Q: The target is a bacterial mRNA interferase: MVLSKMLNKGDICLVNFNPAKKDEIGKLRPAIILSDNQDSTIFATVVVVPLSSLVIEDNQPYRYFISKRQALEKDSDACIYEIRSLSKSRVGDKIGSVTSSELEDIRQALCDLL

The starting antibody Fv is: VH: EVQLVQSGAEVKKPGASVKVSCKASGYTFTEYDMHWVRQAPGQGLEWIGYIMIDFVFTTYRRKFQGRVTMTADTSTSTVYMELSSLRSEDTAVYYCAREIRYDEDEGPDDYWGQGTLVTVSS VL: DVQVTQSPSSLSASVGDRVTITCRSSQSIPENDGSTLLSWYLHKPGKAPQLLIYEISNRFSGVPDRFSGSGSGTDFTLTISSLQPEDFATYYCQQELLFKWTFGQGTKVEIK

A model of the two together, with the target as the first chain:
Amino acid sequence: MVLSKMLNKGDICLVNFNPAKKDEIGKLRPAIILSDNQDSTIFATVVVVPLSSLVIEDNQPYRYFISKRQALEKDSDACIYEIRSLSKSRVGDKIGSVTSSELEDIRQALCDLL
Amino acid sequence: EVQLVQSGAEVKKPGASVKVSCKASGYTFTEYDMHWVRQAPGQGLEWIGYIMIDFVFTTYRRKFQGRVTMTADTSTSTVYMELSSLRSEDTAVYYCAREIRYDEDEGPDDYWGQGTLVTVSS
Amino acid sequence: DVQVTQSPSSLSASVGDRVTITCRSSQSIPENDGSTLLSWYLHKPGKAPQLLIYEISNRFSGVPDRFSGSGSGTDFTLTISSLQPEDFATYYCQQELLFKWTFGQGTKVEIK
Repeated sequence: MVLSKMLNKGDICLVNFNPAKKDEIGKLRPAIILSDNQDSTIFATVVVVPLSSLVIEDNQPYRYFISKRQALEKDSDACIYEIRSLSKSRVGDKIGSVTSSELEDIRQALCDLL
Repeated sequence: EVQLVQSGAEVKKPGASVKVSCKASGYTFTEYDMHWVRQAPGQGLEWIGYIMIDFVFTTYRRKFQGRVTMTADTSTSTVYMELSSLRSEDTAVYYCAREIRYDEDEGPDDYWGQGTLVTVSS
Repeated sequence: DVQVTQSPSSLSASVGDRVTITCRSSQSIPENDGSTLLSWYLHKPGKAPQLLIYEISNRFSGVPDRFSGSGSGTDFTLTISSLQPEDFATYYCQQELLFKWTFGQGTKVEIK
């Protein structure tokens, strides 16, 4: 069992996306935690949406704007189409959070892509 | 061709500050983090910290917290490491090193600056 | 914070000898998610460190076959199967966890 971490839905954490193929998102970057940490001792993975510091206007539902907040010092886009499940061992420090309203918007954007 | 070119050697007195630069070329500057590592005479390699250039985050080894500041200038593709309140034990060669990106198909690359000698003497 | 300990701190060996350097981490390195980032570096005076082995056992581009890495959990090994004159250097293991780097104290290899 990978070491459990207390992760809350809506947290913005630094996440390690390496290794990655050339066309995949990689490196350490902020990401929004979308999955509940309720059963963290049973589930070794977490669902995340990475952020990009490149903000693209009018690119919904592919991207969702996240204003700078807490330790996230750059306005960012949540890259909805880059959603993935990965090991909790890849999740680093919490640097901020999104609101319940923002979480619902992100969930809706994901549904709109499907 | 990826290159990391560092500023030249420095001689400083105790209590002063030093700012070492690392100019990057041959790749998209904001897509890779930059680490700083030093080696004092007769000592091993010592990690100082890194800067995440695109999101403007820094992480420093605890030993250096409060004395080190890393910054980046995207217009010149240059990373800076400033170390303040210098002591004689800060005499070392300082290296910048690009983050290691592990591509599943091609493996990693390994890029370091040439090193900058900083000498702290009275 | 992660601590990494190498053994031995130095050694002397003859050309052709098999050399083994060990590295122990204070934290287990996860294996199954692609995040296991234990590397070995070679460092010669006046030059930048050079990557030899990444992800425990993969040789970096251009590294001769005589270098191999192994290990799991907290215990790792660099082996030089037949020491050559150019292998005189200091060797470091390095662990990366969430982009934080930790180097071992180094092992100086001297040719008799």

Where do they meet?

A: Every structure and binding outcome here is predicted, not measured. Numbering runs sequentially along each chain; antibody residues are marked heavy or light, and all others are the target's.

Heavy F55 sits against P30, L51, S52, S53 and L72, heavy F57 against L14, A71 and I95, and heavy Y50 and heavy M52 against L28. Heavy D33 and heavy D54 form salt bridges with K27, as heavy E104 and heavy D105 do with K21. The light chain reaches N16, K27, L28 and the region around R90.

Q: Before I order heavy D33->E/heavy F55->L, does it hurt binding?

A: Yes, predicted binding suffers badly. The original residues supply a K27 salt bridge and aromatic packing between P30 and L72. The variant cannot be placed reliably, so its contacts are unknown. The start remains the parent sequence, which only an improvement replaces.

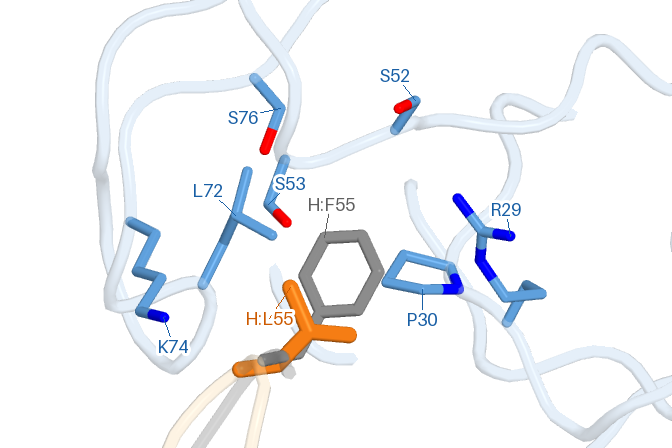
Heavy F55->L near P30, S53 and L72, with the old side chain gray, the new one orange and target residues blue. Here and below, any dashes link polar atoms that lie close in one sampled model; the text goes by what most predictions agree on, which may be fewer bonds.

Q: Sort heavy F55->V/light G34->E: stronger binder, weaker binder or no change?

A: A much weaker predicted binder, with no dependable pose. Light G34 only grazes N18, P19 and R90, whereas heavy F55 packs broadly. Valine may be too short to replace the ring, though the glutamate could also contribute.

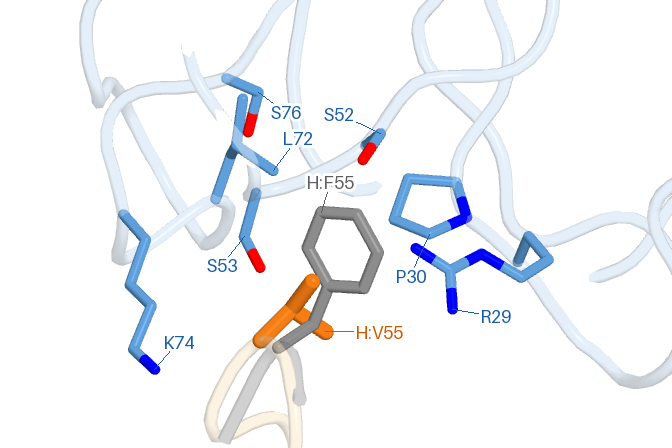
Heavy F55->V beside P30, S52 and L72.

Q: True or false: heavy Y102->L/light G34->S strengthens binding.

A: False; predicted binding is essentially unchanged. Heavy 102 loses its backbone hydrogen bond to A20, while the new serine bonds to R90 and the N18 backbone. Light S35 gains a hydrogen bond to S89 and light K100 a salt bridge to D93, but light D33 loses its bond to R90. The changes may cancel.

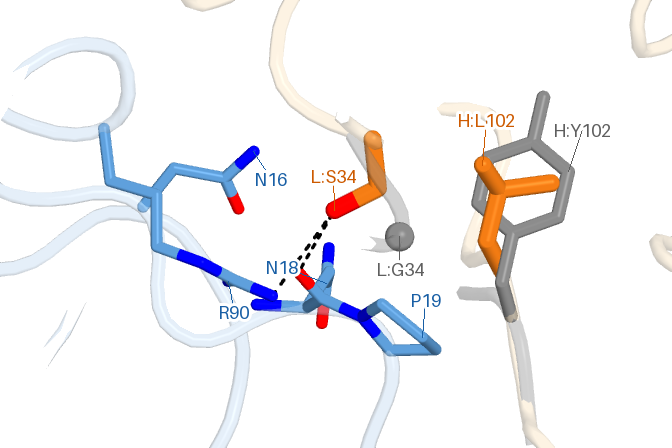
Light G34->S/heavy Y102->L near N18, P19 and R90.

Q: Would you expect heavy M52->W/heavy F55->L to destabilise the complex?

A: Yes, severely; no convincing complex is predicted. Tryptophan might crowd L28, where methionine packs, but this trial also shares the loss of the heavy F55 ring with both earlier setbacks.

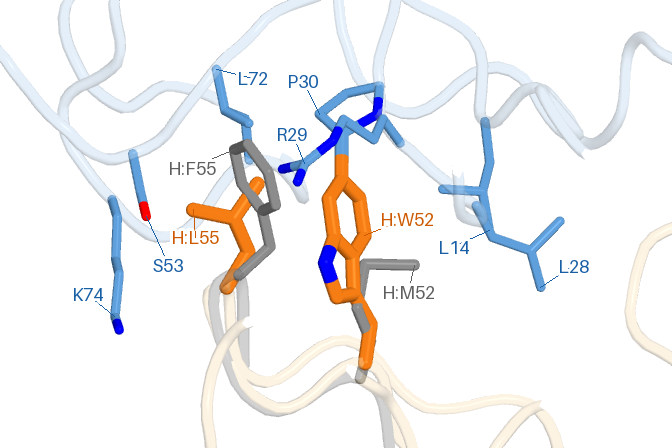
Heavy F55->L/heavy M52->W among L28, P30 and L72.

Q: Any binding benefit from heavy E104->R/light G34->W?

A: No predicted benefit or harm. Arginine keeps the P19 packing but cannot pair with the positive K21. Tryptophan rests against R90, which loses its hydrogen bond with light D33. That K21 bridge seems dispensable here, unless the new packing compensates.

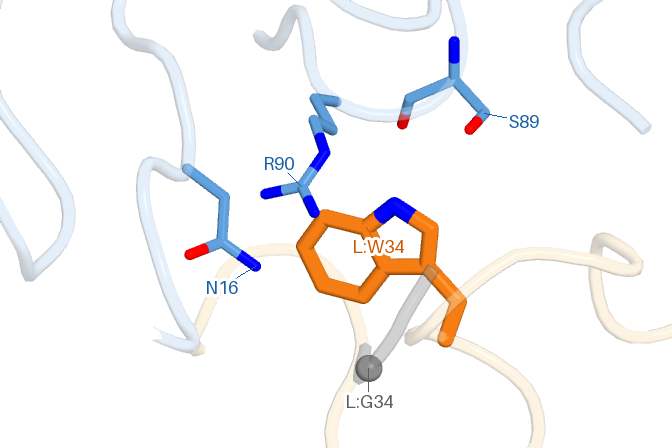
Light G34->W near N16, S89 and R90, with the old binder laid onto the new pose.

Q: Before I order heavy D54->P/heavy R101->K, does binding suffer?

A: Yes, greatly, in the prediction. Both original residues engage K27, aspartate by charge and arginine by packing, and the variant has no trustworthy pose. Proline removes a charge and may distort CDR-H2, but the two effects cannot be separated.

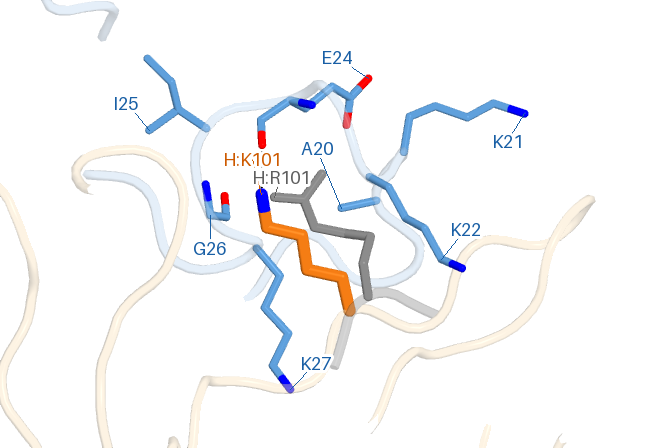
Heavy R101->K near A20, K21 and K27.

Q: Is heavy D33->S/heavy F55->L stronger, weaker or unchanged?

A: Predicted to be far weaker, again without a reliable placement. Serine cannot form the K27 salt bridge, and leucine lacks the flat face that phenylalanine offers around P30. Either loss could matter.

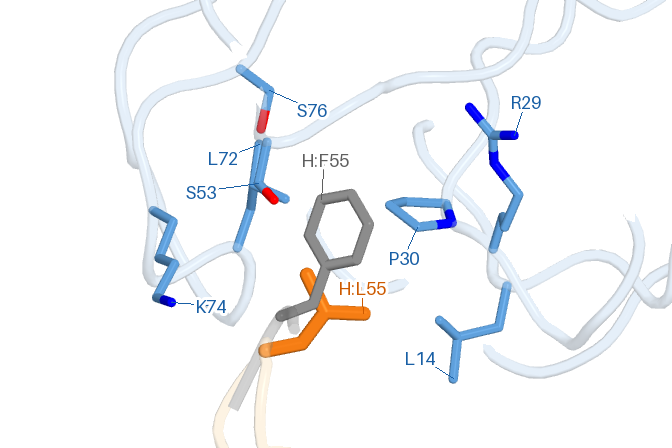
Heavy F55->L beside R29, P30 and L72.

Q: True or false: heavy E31->D/heavy F55->S improves binding.

A: False; computed binding gets much weaker, and the new contacts are unresolved. Heavy E31 only brushes K27 and its replacement keeps the charge, so exchanging a well-packed ring for small, polar serine is the likelier cause.

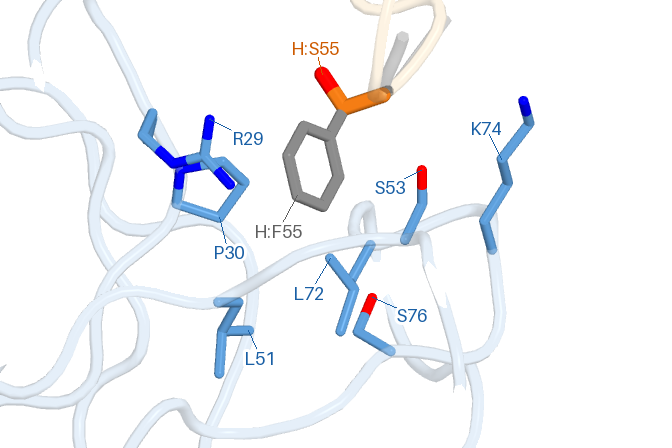
Heavy F55->S near P30, L51 and L72.

Q: Would you expect heavy F57->Y/heavy G107->P to destabilise the complex?

A: No, it is predicted to be stabilised, and this becomes the parent sequence. Tyrosine keeps the packing on L14 and I95 but not A71, and heavy D105 loses its K21 bridge. Heavy 107 makes no lasting contact before or after. The contacts do not explain the gain; proline might stiffen CDR-H3.

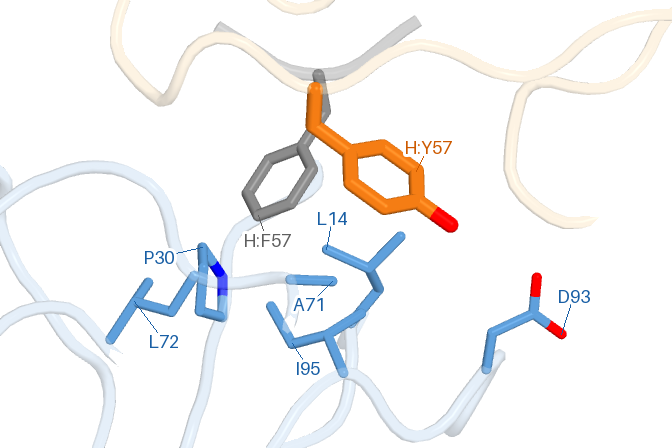
Heavy F57->Y beside L14, A71 and I95.

Q: Any benefit from heavy E104->Q/light G34->N?

A: Neither benefit nor harm is predicted. Glutamine stays against P19 but gives up the K21 contacts and a backbone bond to A20. Light 34 trades a backbone hydrogen bond with N16 for P19 packing. Again, the heavy 104 charge looks optional.

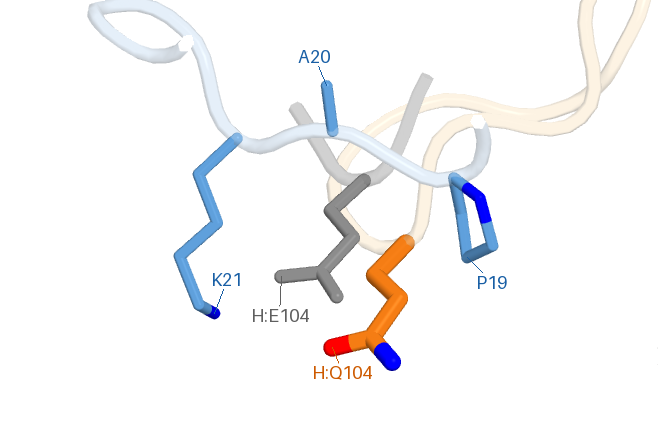
Heavy E104->Q beside P19, A20 and K21.

Q: Before light S35->A/light F99->L goes on the order sheet, does it hurt?

A: No, it is predicted to help, and both substitutions join the parent sequence. Alanine drops serine's S89 hydrogen bond and R90 packing, while leucine keeps L28 but leaves K27. Heavy D105 regains its K21 bridge, and light G34 loses its N16 bond. Lost contacts hardly explain an improvement, though smaller side chains may let the loops settle better.

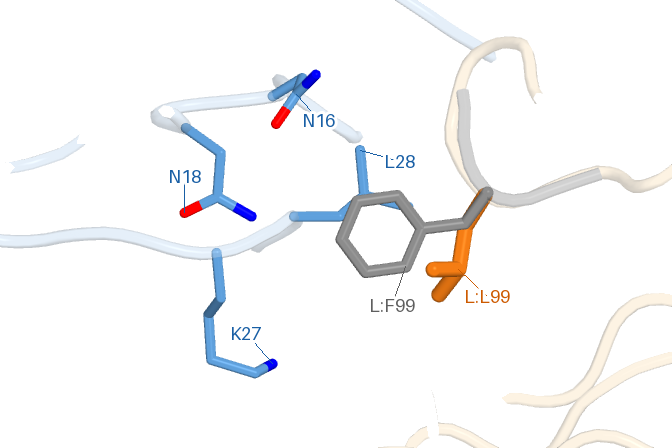
Light F99->L near N16, K27 and L28.

Q: Which bin for heavy V56->W/light D33->K: stronger, weaker or no change?

A: No predicted change. Tryptophan extends valine's K74 packing to E73, lysine skims P19 where aspartate has no persistent contact, and heavy E104 gains K21 packing. These contacts, mostly with flexible charged residues, apparently add little.

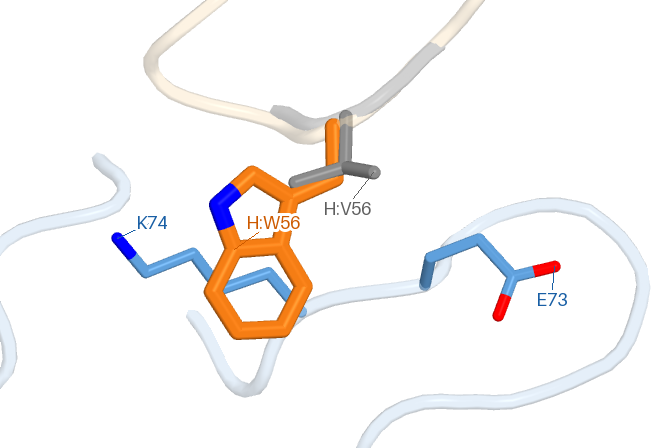
Heavy V56->W beside E73 and K74.

Q: True or false: heavy F55->Y/light D33->I strengthens binding.

A: False; modelled binding falls sharply, leaving no credible pose. Light D33 has no stable contact and tolerates lysine, which points toward heavy 55. The site between P30 and L72 may not accommodate even an added hydroxyl.

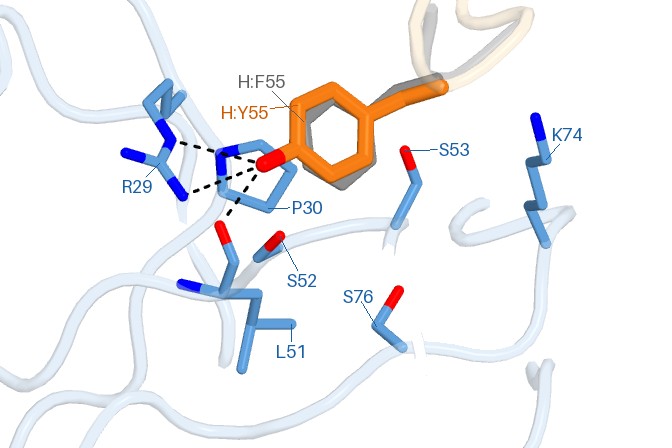
Heavy F55->Y near P30, L51 and S52.

Q: Should heavy V56->G/heavy R101->P destabilise the complex?

A: Yes, lower stability is predicted. Glycine reduces the K74 packing to a faint touch, and proline loses arginine's glancing contacts with N18 and K27. A new backbone hydrogen bond between heavy D54 and K74 apparently cannot compensate. Either substitution could also alter loop shape.

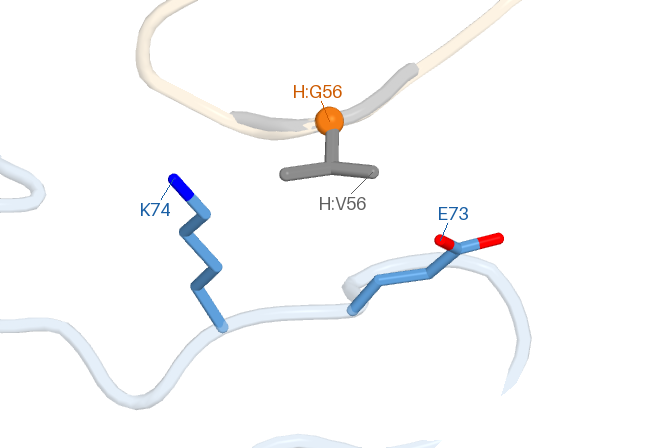
Heavy V56->G beside E73 and K74.

Q: Any benefit from heavy Y50->R/heavy F55->I?

A: None; it is a large predicted liability, with no reliable pose. Heavy Y50 only skirts L14 and L28 in the parent sequence, but arginine would bring charge near those leucines. Branched isoleucine probably fits the ring's site poorly.

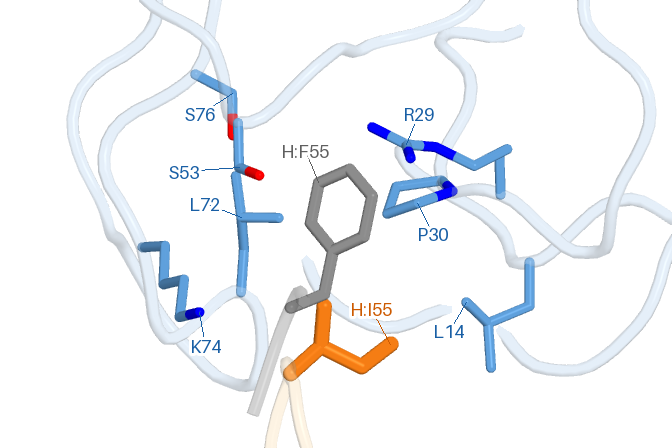
Heavy F55->I near P30, S53 and L72.

Q: Before I order heavy D54->A/heavy D105->E, does it hurt binding?

A: Yes, predicted binding suffers. Alanine exchanges the K27 salt bridge for a backbone hydrogen bond with S53, and the longer glutamate leaves K21 to graze K22. Heavy D33 and heavy E104 lose their bridges too, suggesting that these charge pairs depend on one another.

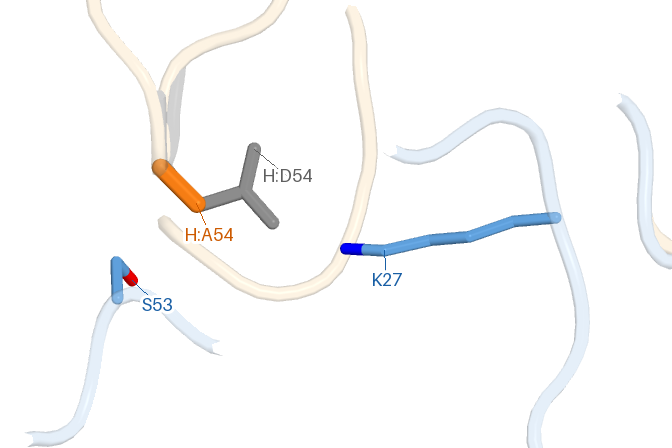
Heavy D54->A beside K27 and S53.

Q: Sort light E96->D/light L99->S: stronger, weaker or no change?

A: A stronger predicted binder, and the new parent sequence. Light 96 has no sustained contact either way, and serine only brushes L28 where leucine packs. Heavy E104 gains K21 packing, while heavy D105 loses its bridge. The contacts leave the gain unexplained, although light 99 shrinks in two improving trials.

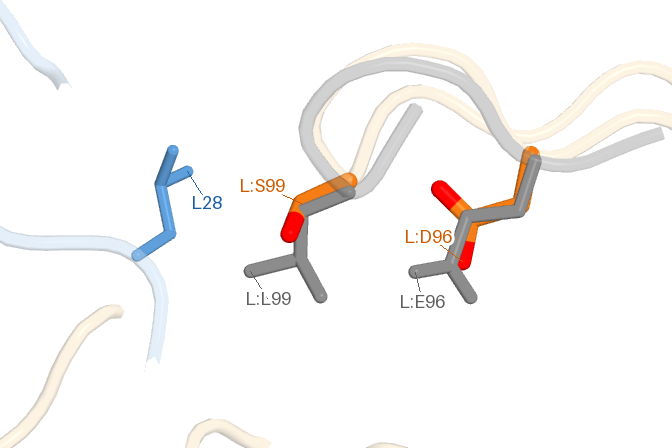
Light L99->S/light E96->D shown with L28.

Q: Which design ranks best overall?

A: The one carrying heavy F57->Y/heavy G107->P/light S35->A/light E96->D/light F99->S. It ranks far above the start and has a confidently predicted interface: VH: EVQLVQSGAEVKKPGASVKVSCKASGYTFTEYDMHWVRQAPGQGLEWIGYIMIDFVYTTYRRKFQGRVTMTADTSTSTVYMELSSLRSEDTAVYYCAREIRYDEDEPPDDYWGQGTLVTVSS VL: DVQVTQSPSSLSASVGDRVTITCRSSQSIPENDGATLLSWYLHKPGKAPQLLIYEISNRFSGVPDRFSGSGSGTDFTLTISSLQPEDFATYYCQQDLLSKWTFGQGTKVEIK

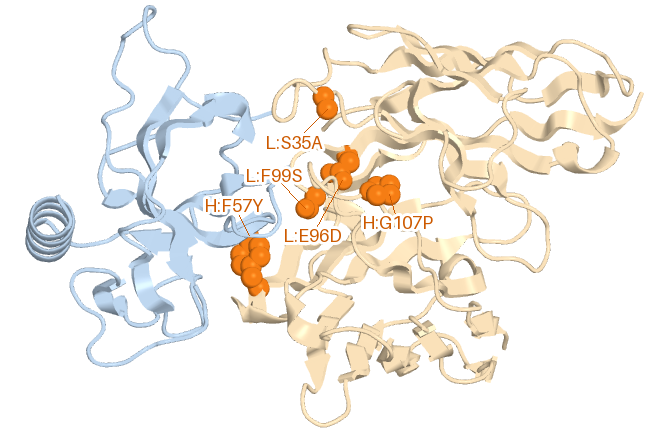
The final complex, with the target pale blue, the binder pale orange and side chains that differ from the start as orange spheres.

Q: What does this target want from a binder?

A: The predictions favor phenylalanine at heavy 55, against P30, L51, S52, S53 and L72. Every trial placing leucine, valine, isoleucine, serine or tyrosine there fares far worse, although each includes a second substitution. Beside it, the best design has methionine at heavy 52 on L28 and an aromatic ring at heavy 57 on L14 and I95.

They also favor aspartates at heavy 33 and heavy 54 around K27, with heavy R101 packed alongside. Heavy E104 pairs with K21, though its charge seems negotiable. Light L98 packs against R90, and light K100 pairs with D93.

Tyrosine at heavy 57, proline at heavy 107, aspartate at light 96 and small residues at light 35 and light 99 are favored only as tested, in pairs. Extra bulk at heavy 56 or light 34 brings no evident gain. Avoid replacing heavy F55 or stripping the salt bridges from K21 and K27 together, and be wary of proline or glycine at heavy-chain positions that touch the target.